# Shaping a nanobody against a Caprinae lipocalin

The target is a lipocalin/cytosolic fatty-acid binding domain-containing protein from Caprinae, possibly a single domain of it: MKAVFLTLLLGLVCAAQEAPAQPESSEITAKWYTIYMAADHKEKIEEGGPLRTYFRQLECIDSCEKMSITFILTNYDSCTLITVVAQRAEENVYHVDYMGKNSVQLIPASESMLVFYAENFDGEKTTKVTYALGKGDSLSQEDIQKYEEINNERGIPNENTEDGSNTDNCPK

The starting binder is a 114-residue nanobody: QVQLVESGGGLVQAGGSLRLSCAASGSDFSDAIWGWYRQAPGKQRELVAAIISSKVLYYADSVKGRFTLSRDNAKNTVYLQMNSLKPEDTAVYYCNVAGVEAYWGQGTQVTVSS

In silico complex, binder last:
């Protein structure tokens, strides 16, 4: 009884007072390329959409208390490189103002794939969007299955998936 | 210090026009994303339009074809030309600059009477 109670208390205190548990900088800080993207409001990630995002770089700053996010938005016949800095708000959640308010979570799903999950509120509606980020131009079948499961868990229809790698015509 | 100052709001009849301005000082924002947001009483702030450099990235569906966002790089200023105004456009309009750091203006009131 005493040992079990003490163990639960120590576990709870450690979880509550621990530095926010999140992917380490070594899992986040890299060049990353959008291989797939999916959203529950698919028009947001279709061509010309404000969330159609081709990633280039993620970087932890100040022990991942901030995260630098570098990506390309395409408008017809152009490539625009953008960098925004997100602030950690909770253990595994970042906030950033970009096309509205965003809550961001990073999911290091494998050595070769990082899933960038965002909830974007543009003032009228919330869009849930995932980006399957890879180191090259493709993902393994195992990683694709993991990505599909992540979308299912978040209520994002996998039929709303857009190809990121074959549509990325901007400098790498 | 960075400051964003909105101006050009006011009272106008439905069908009329207004031009909002947002002037920035204290830094060079030539490569930042500029946005106009609005907040009607009892509602959350919503994104109306966004621009980077001289390219418009976004218009809200409710304003497409009526509002035009433009930028004057020489004056570190963006403009929102609002035509064919409707009572539902009534709100406080806020300017935002987003990038490494985000900055907001204090807002300018637009009131559209029927």
């Amino acid at each position: 009884m005493k040992a079990v109670f003490l163990t639960l208390l120590l576990g709870l205190v450690c979880a509550a007072q621990e530095a926010p548990a999140q992917p380490e900088s070594s899992e986040i800080t890299a060049k990353w390329y959008t291989i797939y993207m999916a959203a529950d409001h698919k028009e947001k990630i279709e061509e010309g959409g404000p969330l159609r995002t081709y990633f280039r770089q993620l970087e932890c700053i100040d022990s991942c208390e901030k995260m630098s996010i570098t990506f390309i938005l395409t408008n017809y016949d152009s490539c625009t490189l953008i960098t925004v800095v997100a602030q950690r708000a909770e253990e595994n959640v970042y906030h950033v103002d970009y096309m509205g308010k965003n809550s961001v979570q990073l999911i290091p799903a494998s050595e070769s794939m990082l899933v960038f999950y965002a909830e974007n509120f543009d003032g009228e509606k919330t869009t849930k969007v995932t980006y399957a980020l890879g180191k090259g131009d493709s993902l393994s079948q195992e990683d694709i299955q993991k990505y599909e499961e992540i979308n299912n868990e978040r209520g994002i229809p996998n039929e709303n998936t857009e190809d990121g790698s074959n549509t990325d015509n901007c400098p790498k | 210090q960075v400051q964003l100052v909105e101006s050009g709001g006011g009272l106008v009849q439905a069908g009329g026009s207004l031009r909002l301005s947002c002037a920035a000082s204290g830094s060079d924002f030539s490569d930042a994303i500029w946005g106009w947001y609005r907040q009607a009483p009892g509602k959350q702030r919503e994104l109306v339009a966004a621009i980077i450099s001289s390219k418009v990235l976004y218009y809200a569906d409710s304003v497409k074809g009526r509002f035009t966002l433009s930028r004057d790089n020489a004056k570190n200023t963006v403009y929102l030309q609002m035509n064919s105004l409707k009572p539902e456009d009534t709100a406080v309009y806020y300017c935002n600059v987003a990038g490494v750091e985000a900055y907001w203006g204090q807002g300018t009131q637009v009131t559209v009477s029927s």

The site combines target strands, including Thr80 to Val85, Lys66 and Asp97, with loops around Asn75, Met99 and Asp122. Numbering runs sequentially along each chain, without an antibody scheme. Every structure and binding outcome here is computed, and none is measured. Each step edits the baseline, the best binder so far, and is compared with it.

## CDR1, CDR2 and the hydrophobic patch

Step 1 is Ile33→Phe in CDR1, where isoleucine rests against target Ile82 and Tyr98. Is predicted binding weaker or stronger?

Result: Weaker, so the baseline stays. The variant cannot be placed reliably on the target. A rigid ring may be too bulky here.

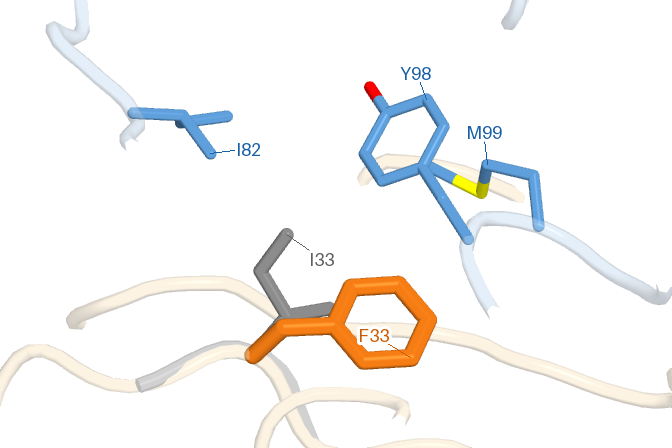
Ile33→Phe is overlaid on the earlier pose, with the old side chain gray, the new one orange, and target Ile82, Tyr98 and Met99 blue. Only one of the repeated predictions is pictured each time, with dashes for its possible hydrogen bonds; only those that persist from model to model count as bonds in the text.

Step 2 pairs Ile33→Leu, at that same position, with Val100→Gly in CDR3, where valine lies against target Val85. What does this do to the modelled strength of the complex?

Result: It strengthens it, and both edits carry forward. Leu33 meets target Tyr98 and Met99, while Gly100 hydrogen-bonds backbone to backbone with target Thr83 and Val85. Binder Tyr58 also reaches target Met99, and binder Lys55 loses its hydrogen bond to target Ser78. Removing a side chain plausibly lets CDR3 pair with the strand, though either edit could account for the gain.

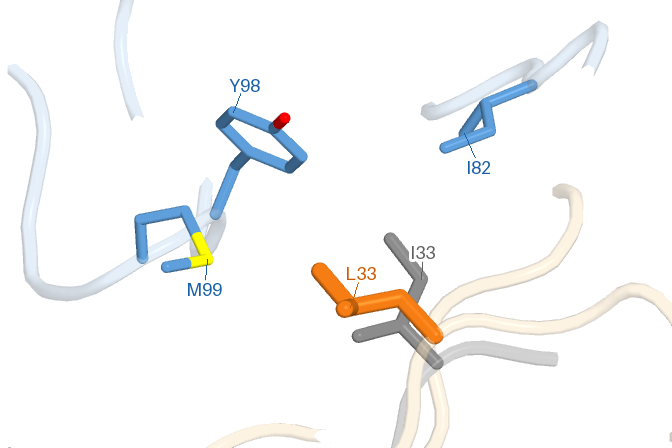
Ile33→Leu is shown beside target Ile82, Tyr98 and Met99.

Step 3 makes Ala50→Ile and Ile52→Trp in CDR2. Ala50 touches target Met99, and Ile52 touches target Thr80 and Ile82. Would you say predicted affinity goes up or down?

Result: Down, a long way, and neither edit is kept. No dependable binding pose emerges. Both edits enlarge residues already in contact, so crowding is a reasonable guess.

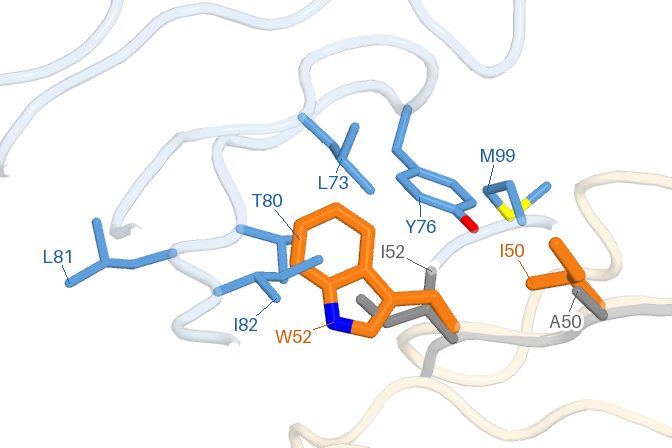
Ala50→Ile and Ile52→Trp are overlaid on the earlier pose near target Leu73, Thr80, Ile82 and Met99.

## The target strands and the neighbouring loop

Step 4 is Ala98→Gln in CDR3, where alanine only grazes target Val84 and Asp97. Is it correct to expect this variant to bind better than the baseline?

Result: Correct; it is predicted to outperform the baseline and replaces it. Gln98 lies against target Val84 and hydrogen-bonds to the backbone of target Asp97, apparently spanning a gap that alanine leaves open.

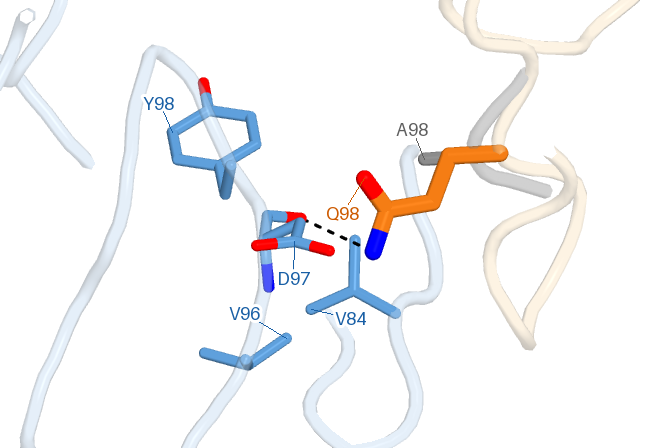
Ala98→Gln is shown with target Val84, Val96, Asp97 and Tyr98.

Step 5 combines Leu57→Asp in CDR2 with Gly100→Val. Leu57 rests on target Leu73 and Met99, and Gly100 pairs with the target strand. Do you expect weaker or stronger binding?

Result: Weaker in the prediction, and both edits are dropped. Asp57 finds no lasting partner, while Val100 loses the backbone bonds and only brushes target Val85. A charge beside a greasy surface and a disrupted strand pairing could each contribute.

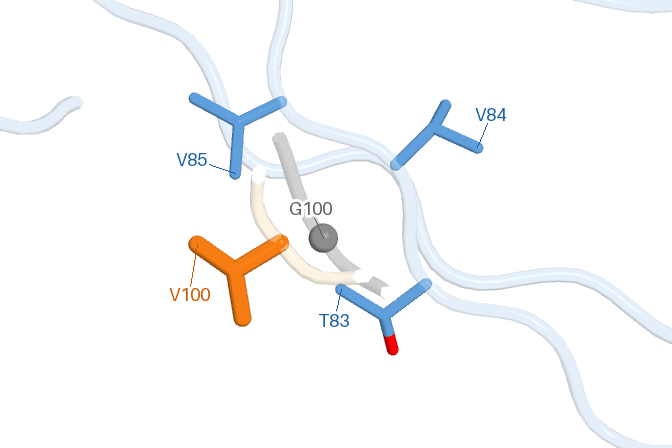
Gly100→Val is shown along target Thr83, Val84 and Val85.

Step 6 is Gly99→Ser in CDR3, where glycine hardly reaches target Thr83. What happens to the computed strength of the complex?

Result: Nothing notable, so glycine stays. Serine makes the same faint contact, suggesting that its hydroxyl has nothing on the target to engage.

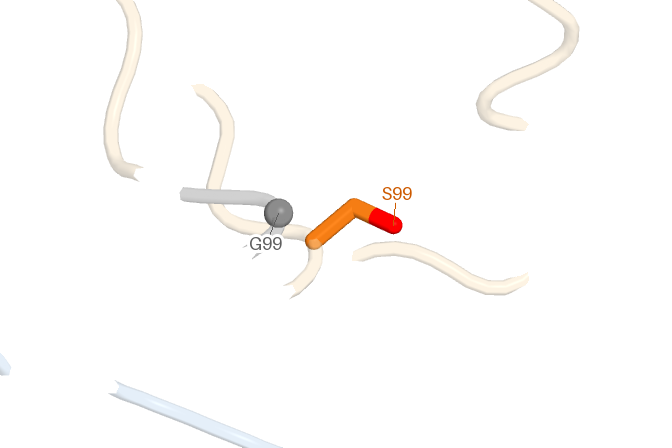
Gly99→Ser is shown with no target residue near enough to draw.

Step 7 is Val56→Thr in CDR2, where valine skims target Asn75. In your view, does this push predicted affinity up or down?

Result: Neither direction, it seems, and valine stays. Thr56 sits against target Asn75 and hydrogen-bonds to target Ser78, and binder Lys55 gains a backbone hydrogen bond with target Asn75. Binder Tyr58 loses contact with target Met99. The new bonds may merely replace bonds to water.

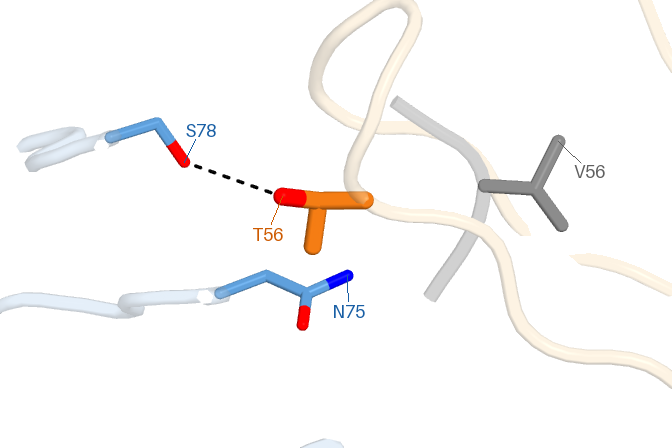
Val56→Thr is shown by target Asn75 and Ser78, with the old binder overlaid on the new pose.

Step 8 makes Gln98→Leu and Glu101→Met in CDR3. Gln98 engages target Val84 and Asp97, while Glu101 forms a salt bridge with target Lys66 and leans on target Val85. Is it correct to say this variant beats the baseline in predicted binding?

Result: Incorrect; it underperforms and is set aside. Leu98 touches target Tyr98 instead, and Met101 holds no stable contact. Losing the salt bridge is a likely cost, though the paired edits leave the cause open.

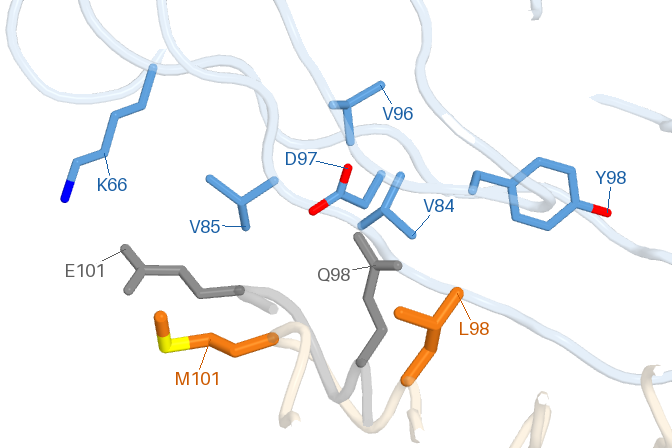
Gln98→Leu and Glu101→Met are shown with target Lys66, Val84, Val85, Asp97 and Tyr98.

Step 9 is Glu101→Phe alone, replacing that same partner of target Lys66 and Val85. Is the modelled complex weaker or stronger?

Result: Weaker, so glutamate stays. The ring scarcely meets either residue. This suggests that hydrophobic bulk cannot substitute for a negative charge facing the lysine.

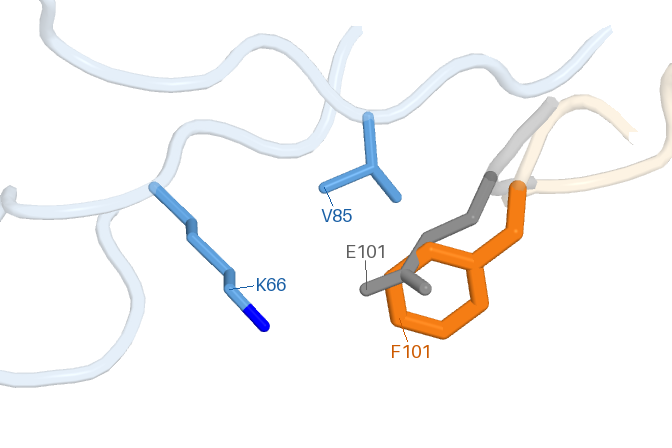
Glu101→Phe is shown beside target Lys66 and Val85.

## Around target Val84 and Asp97

Step 10 joins Ser53→Asp in CDR2 with Gln98→Val. Ser53 lightly touches target Thr80, and Gln98 contacts target Val84 and bonds to the backbone of target Asp97. What does the pair do to predicted binding strength?

Result: It strengthens it, and both edits enter the baseline. Asp53 still only brushes target Thr80, while Val98 keeps the contact with target Val84 and gives up the hydrogen bond. The contacts do not explain the gain, although valine's preference for an extended backbone might help.

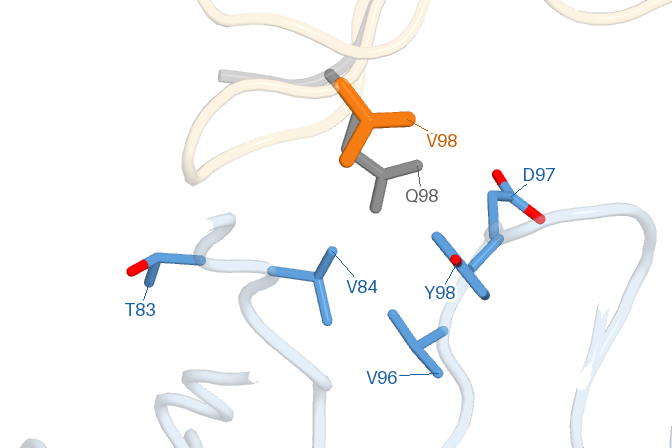
Gln98→Val is shown among target Thr83, Val84, Asp97 and Tyr98.

Step 11 is Ala102→Ser in CDR3, where alanine just reaches target Asp97. Which way do you think computed affinity moves, up or down?

Result: Up, and serine is kept. Ser102 sits against target Asp97 and hydrogen-bonds to it, a likely source of the gain since hydroxyls suit carboxylates. Binder Asp53 now bonds to target Thr80, and binder Leu57 meets target Asn75. Binder Tyr58 loses a hydrogen bond to target Asp122, while binder Asp61 is no longer near the like charge of target Glu124.

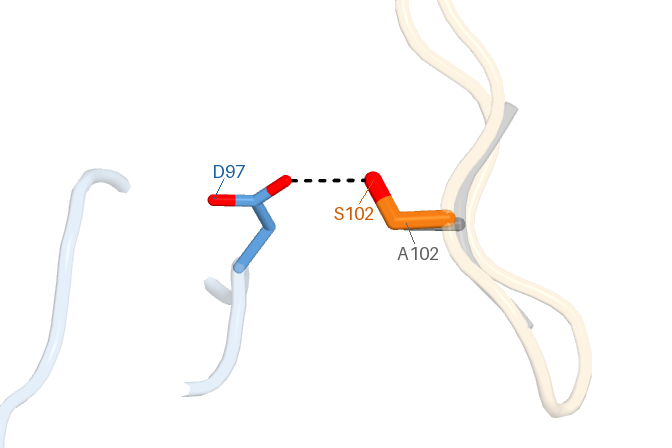
Ala102→Ser is shown facing target Asp97.

Step 12 is Val98→Gln, where valine now rests against target Val84 and Asp97. Is it correct to expect glutamine to outperform this baseline in binding?

Result: Incorrect; it is predicted to fall far short, so valine stays. Gln98 keeps both contacts and regains its hydrogen bond, and binder Lys55 bonds to target Ser78. However, binder Ile52, Asp53 and Glu101 lose their interactions with target Leu73, Thr80 and Val85, respectively. Glutamine improves on alanine in step 4, but compact valine seems to seat the wider interface better.

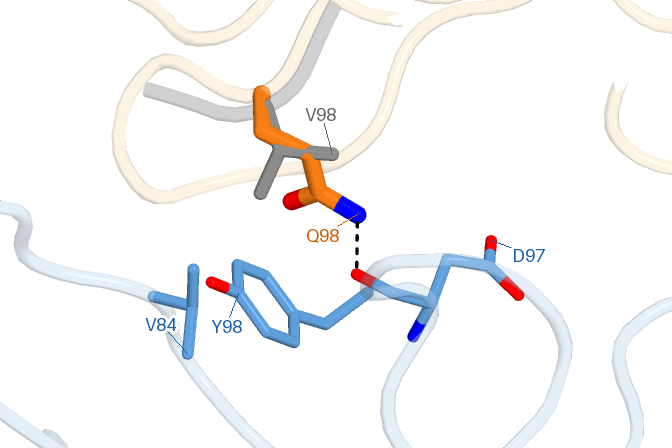
Val98→Gln is shown with target Val84, Asp97 and Tyr98.

## Across the binding loops

Step 13 makes Ala32→Asn in CDR1 and Val56→Asn. Ala32 has no persistent target contact, and Val56 grazes target Asn75. Is binding expected to be weaker or stronger?

Result: Weaker in the model, and neither edit is kept. Asn32 remains unengaged and Asn56 settles against target Asn75, but binder Leu57 loses that same partner and binder Glu101 slips off target Val85. The local gain may come at the expense of fit elsewhere.

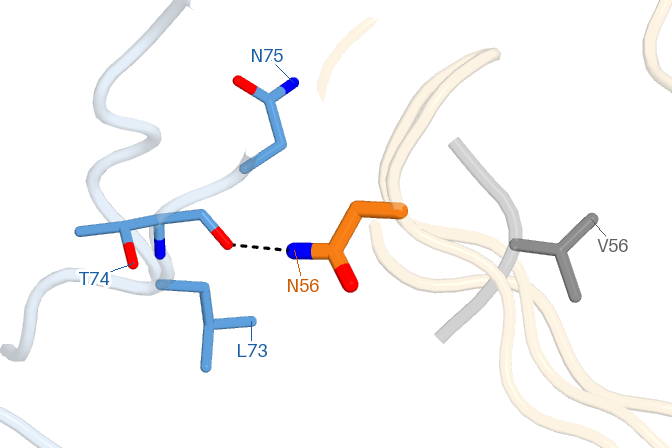
Val56→Asn is shown near target Leu73, Thr74 and Asn75.

Step 14 is Tyr58→Phe in CDR2, where the ring lies on target Pro50. What does removing the hydroxyl do to the modelled strength of the complex?

Result: Nothing notable, and tyrosine stays. Phe58 makes glancing contact with target Lys44, Pro50 and Asp122, and binder Leu57 parts from target Asn75. The hydroxyl appears dispensable.

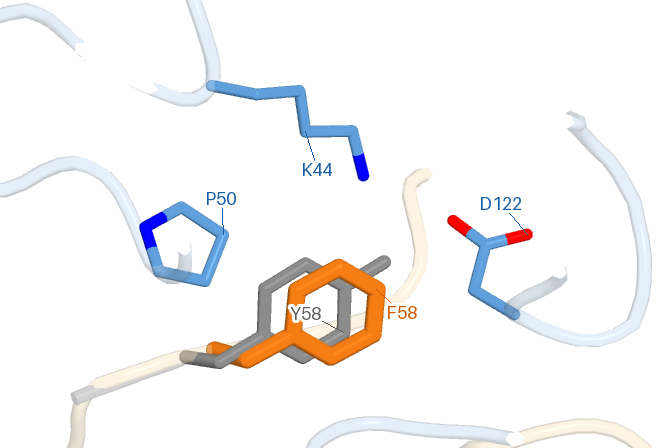
Tyr58→Phe is shown with target Lys44, Pro50 and Asp122.

Step 15 combines Val98→Ile with Gly100→Ala. Val98 touches target Val84 and Asp97, and Gly100 bonds to the backbone of target Thr83 and Val85. Would you put predicted affinity up or down?

Result: Down, sharply, and the baseline holds. The pose shifts: Ile98 meets target Ile82 and Val84, while Ala100 loses the strand pairing and only skims target Thr83. Binder Ile52 trades target Ile82 for Asn75, and binder Asp61 gains a backbone bond with target Glu124. Binder Gln44 and Asp53 lose their interactions with target Phe121 and Thr80, respectively. Even a methyl group at binder position 100 may obstruct pairing, though isoleucine could share the blame.

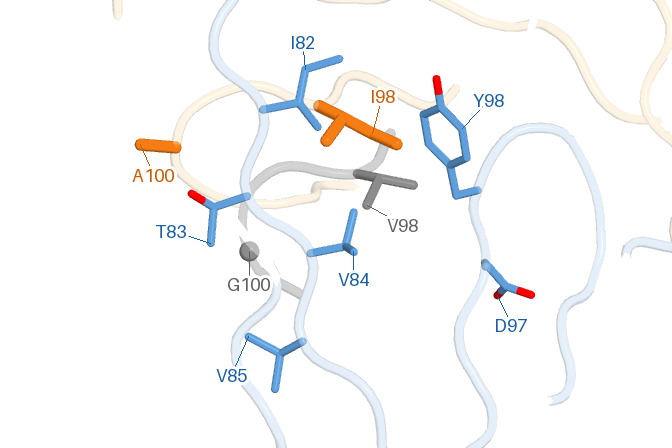
Val98→Ile and Gly100→Ala are shown beside target Ile82 to Val85, Asp97 and Tyr98.

Step 16 is Asp31→Phe in CDR1, where aspartate brushes target Leu81 and Ile82. Is it correct to say this variant surpasses the baseline in predicted binding?

Result: Incorrect; the two are on par, and aspartate stays. Phe31 makes equally faint contact, probably lying too far out to bury its ring. Binder Asp53 loses its hydrogen bond to target Thr80 without evident cost.

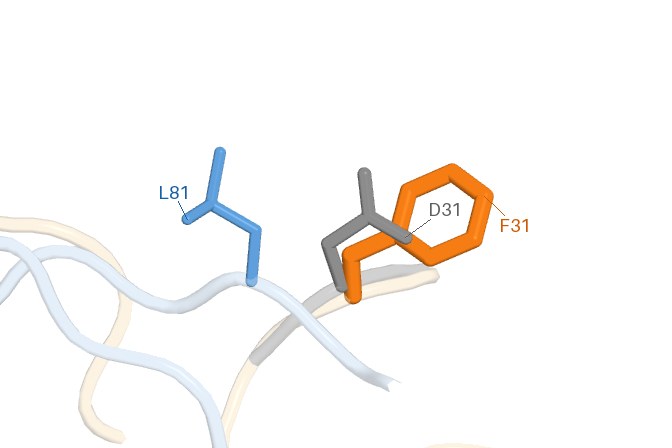
Asp31→Phe is shown near target Leu81.

## The whole interface

The best design carries Ile33→Leu, Ser53→Asp, Ala98→Val, Val100→Gly and Ala102→Ser. It is predicted to bind far better than the start, with a confidently modelled interface.

Its sequence is: QVQLVESGGGLVQAGGSLRLSCAASGSDFSDALWGWYRQAPGKQRELVAAIIDSKVLYYADSVKGRFTLSRDNAKNTVYLQMNSLKPEDTAVYYCNVVGGESYWGQGTQVTVSS

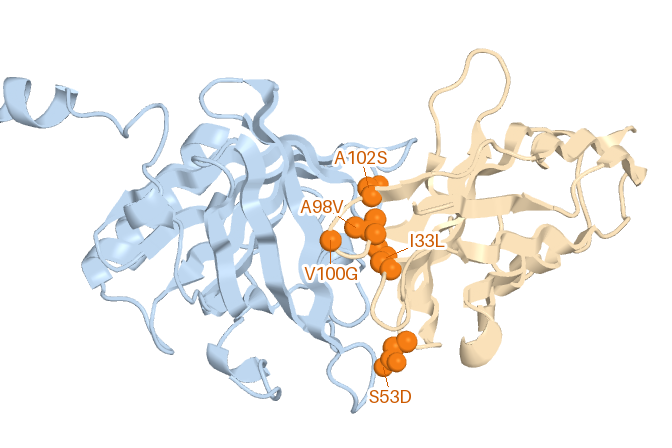
The final complex shows the target in pale blue and the binder in pale orange, with side chains that differ from the start as orange spheres.

The predictions favor a CDR3 lying close along the target strand. That means compact, hydrophobic Val98 against target Val84, and Gly100 pairing with the backbone of target Thr83 and Val85, although position 100 is never edited alone. They also favor an acidic residue at binder position 101 facing target Lys66, and a small hydrogen-bond donor at 102 facing target Asp97.

Over the target's Ile82, Tyr98 and Met99, the favored design uses small to medium aliphatic side chains: binder Leu33, Ala50, Ile52 and Leu57. Its framework adds contacts through Tyr37, Gln44, Glu46, Leu47 and Trp104, which no step tests.

The predictions argue against bulky rings at binder position 33, joint enlargement of 50 and 52, and loss of the charge at 101. Less certainly, they disfavor a charge at 57 or a side chain at 100. An added hydrogen bond is no guarantee of better predicted binding, so judge each one by how the rest of the interface fits around it.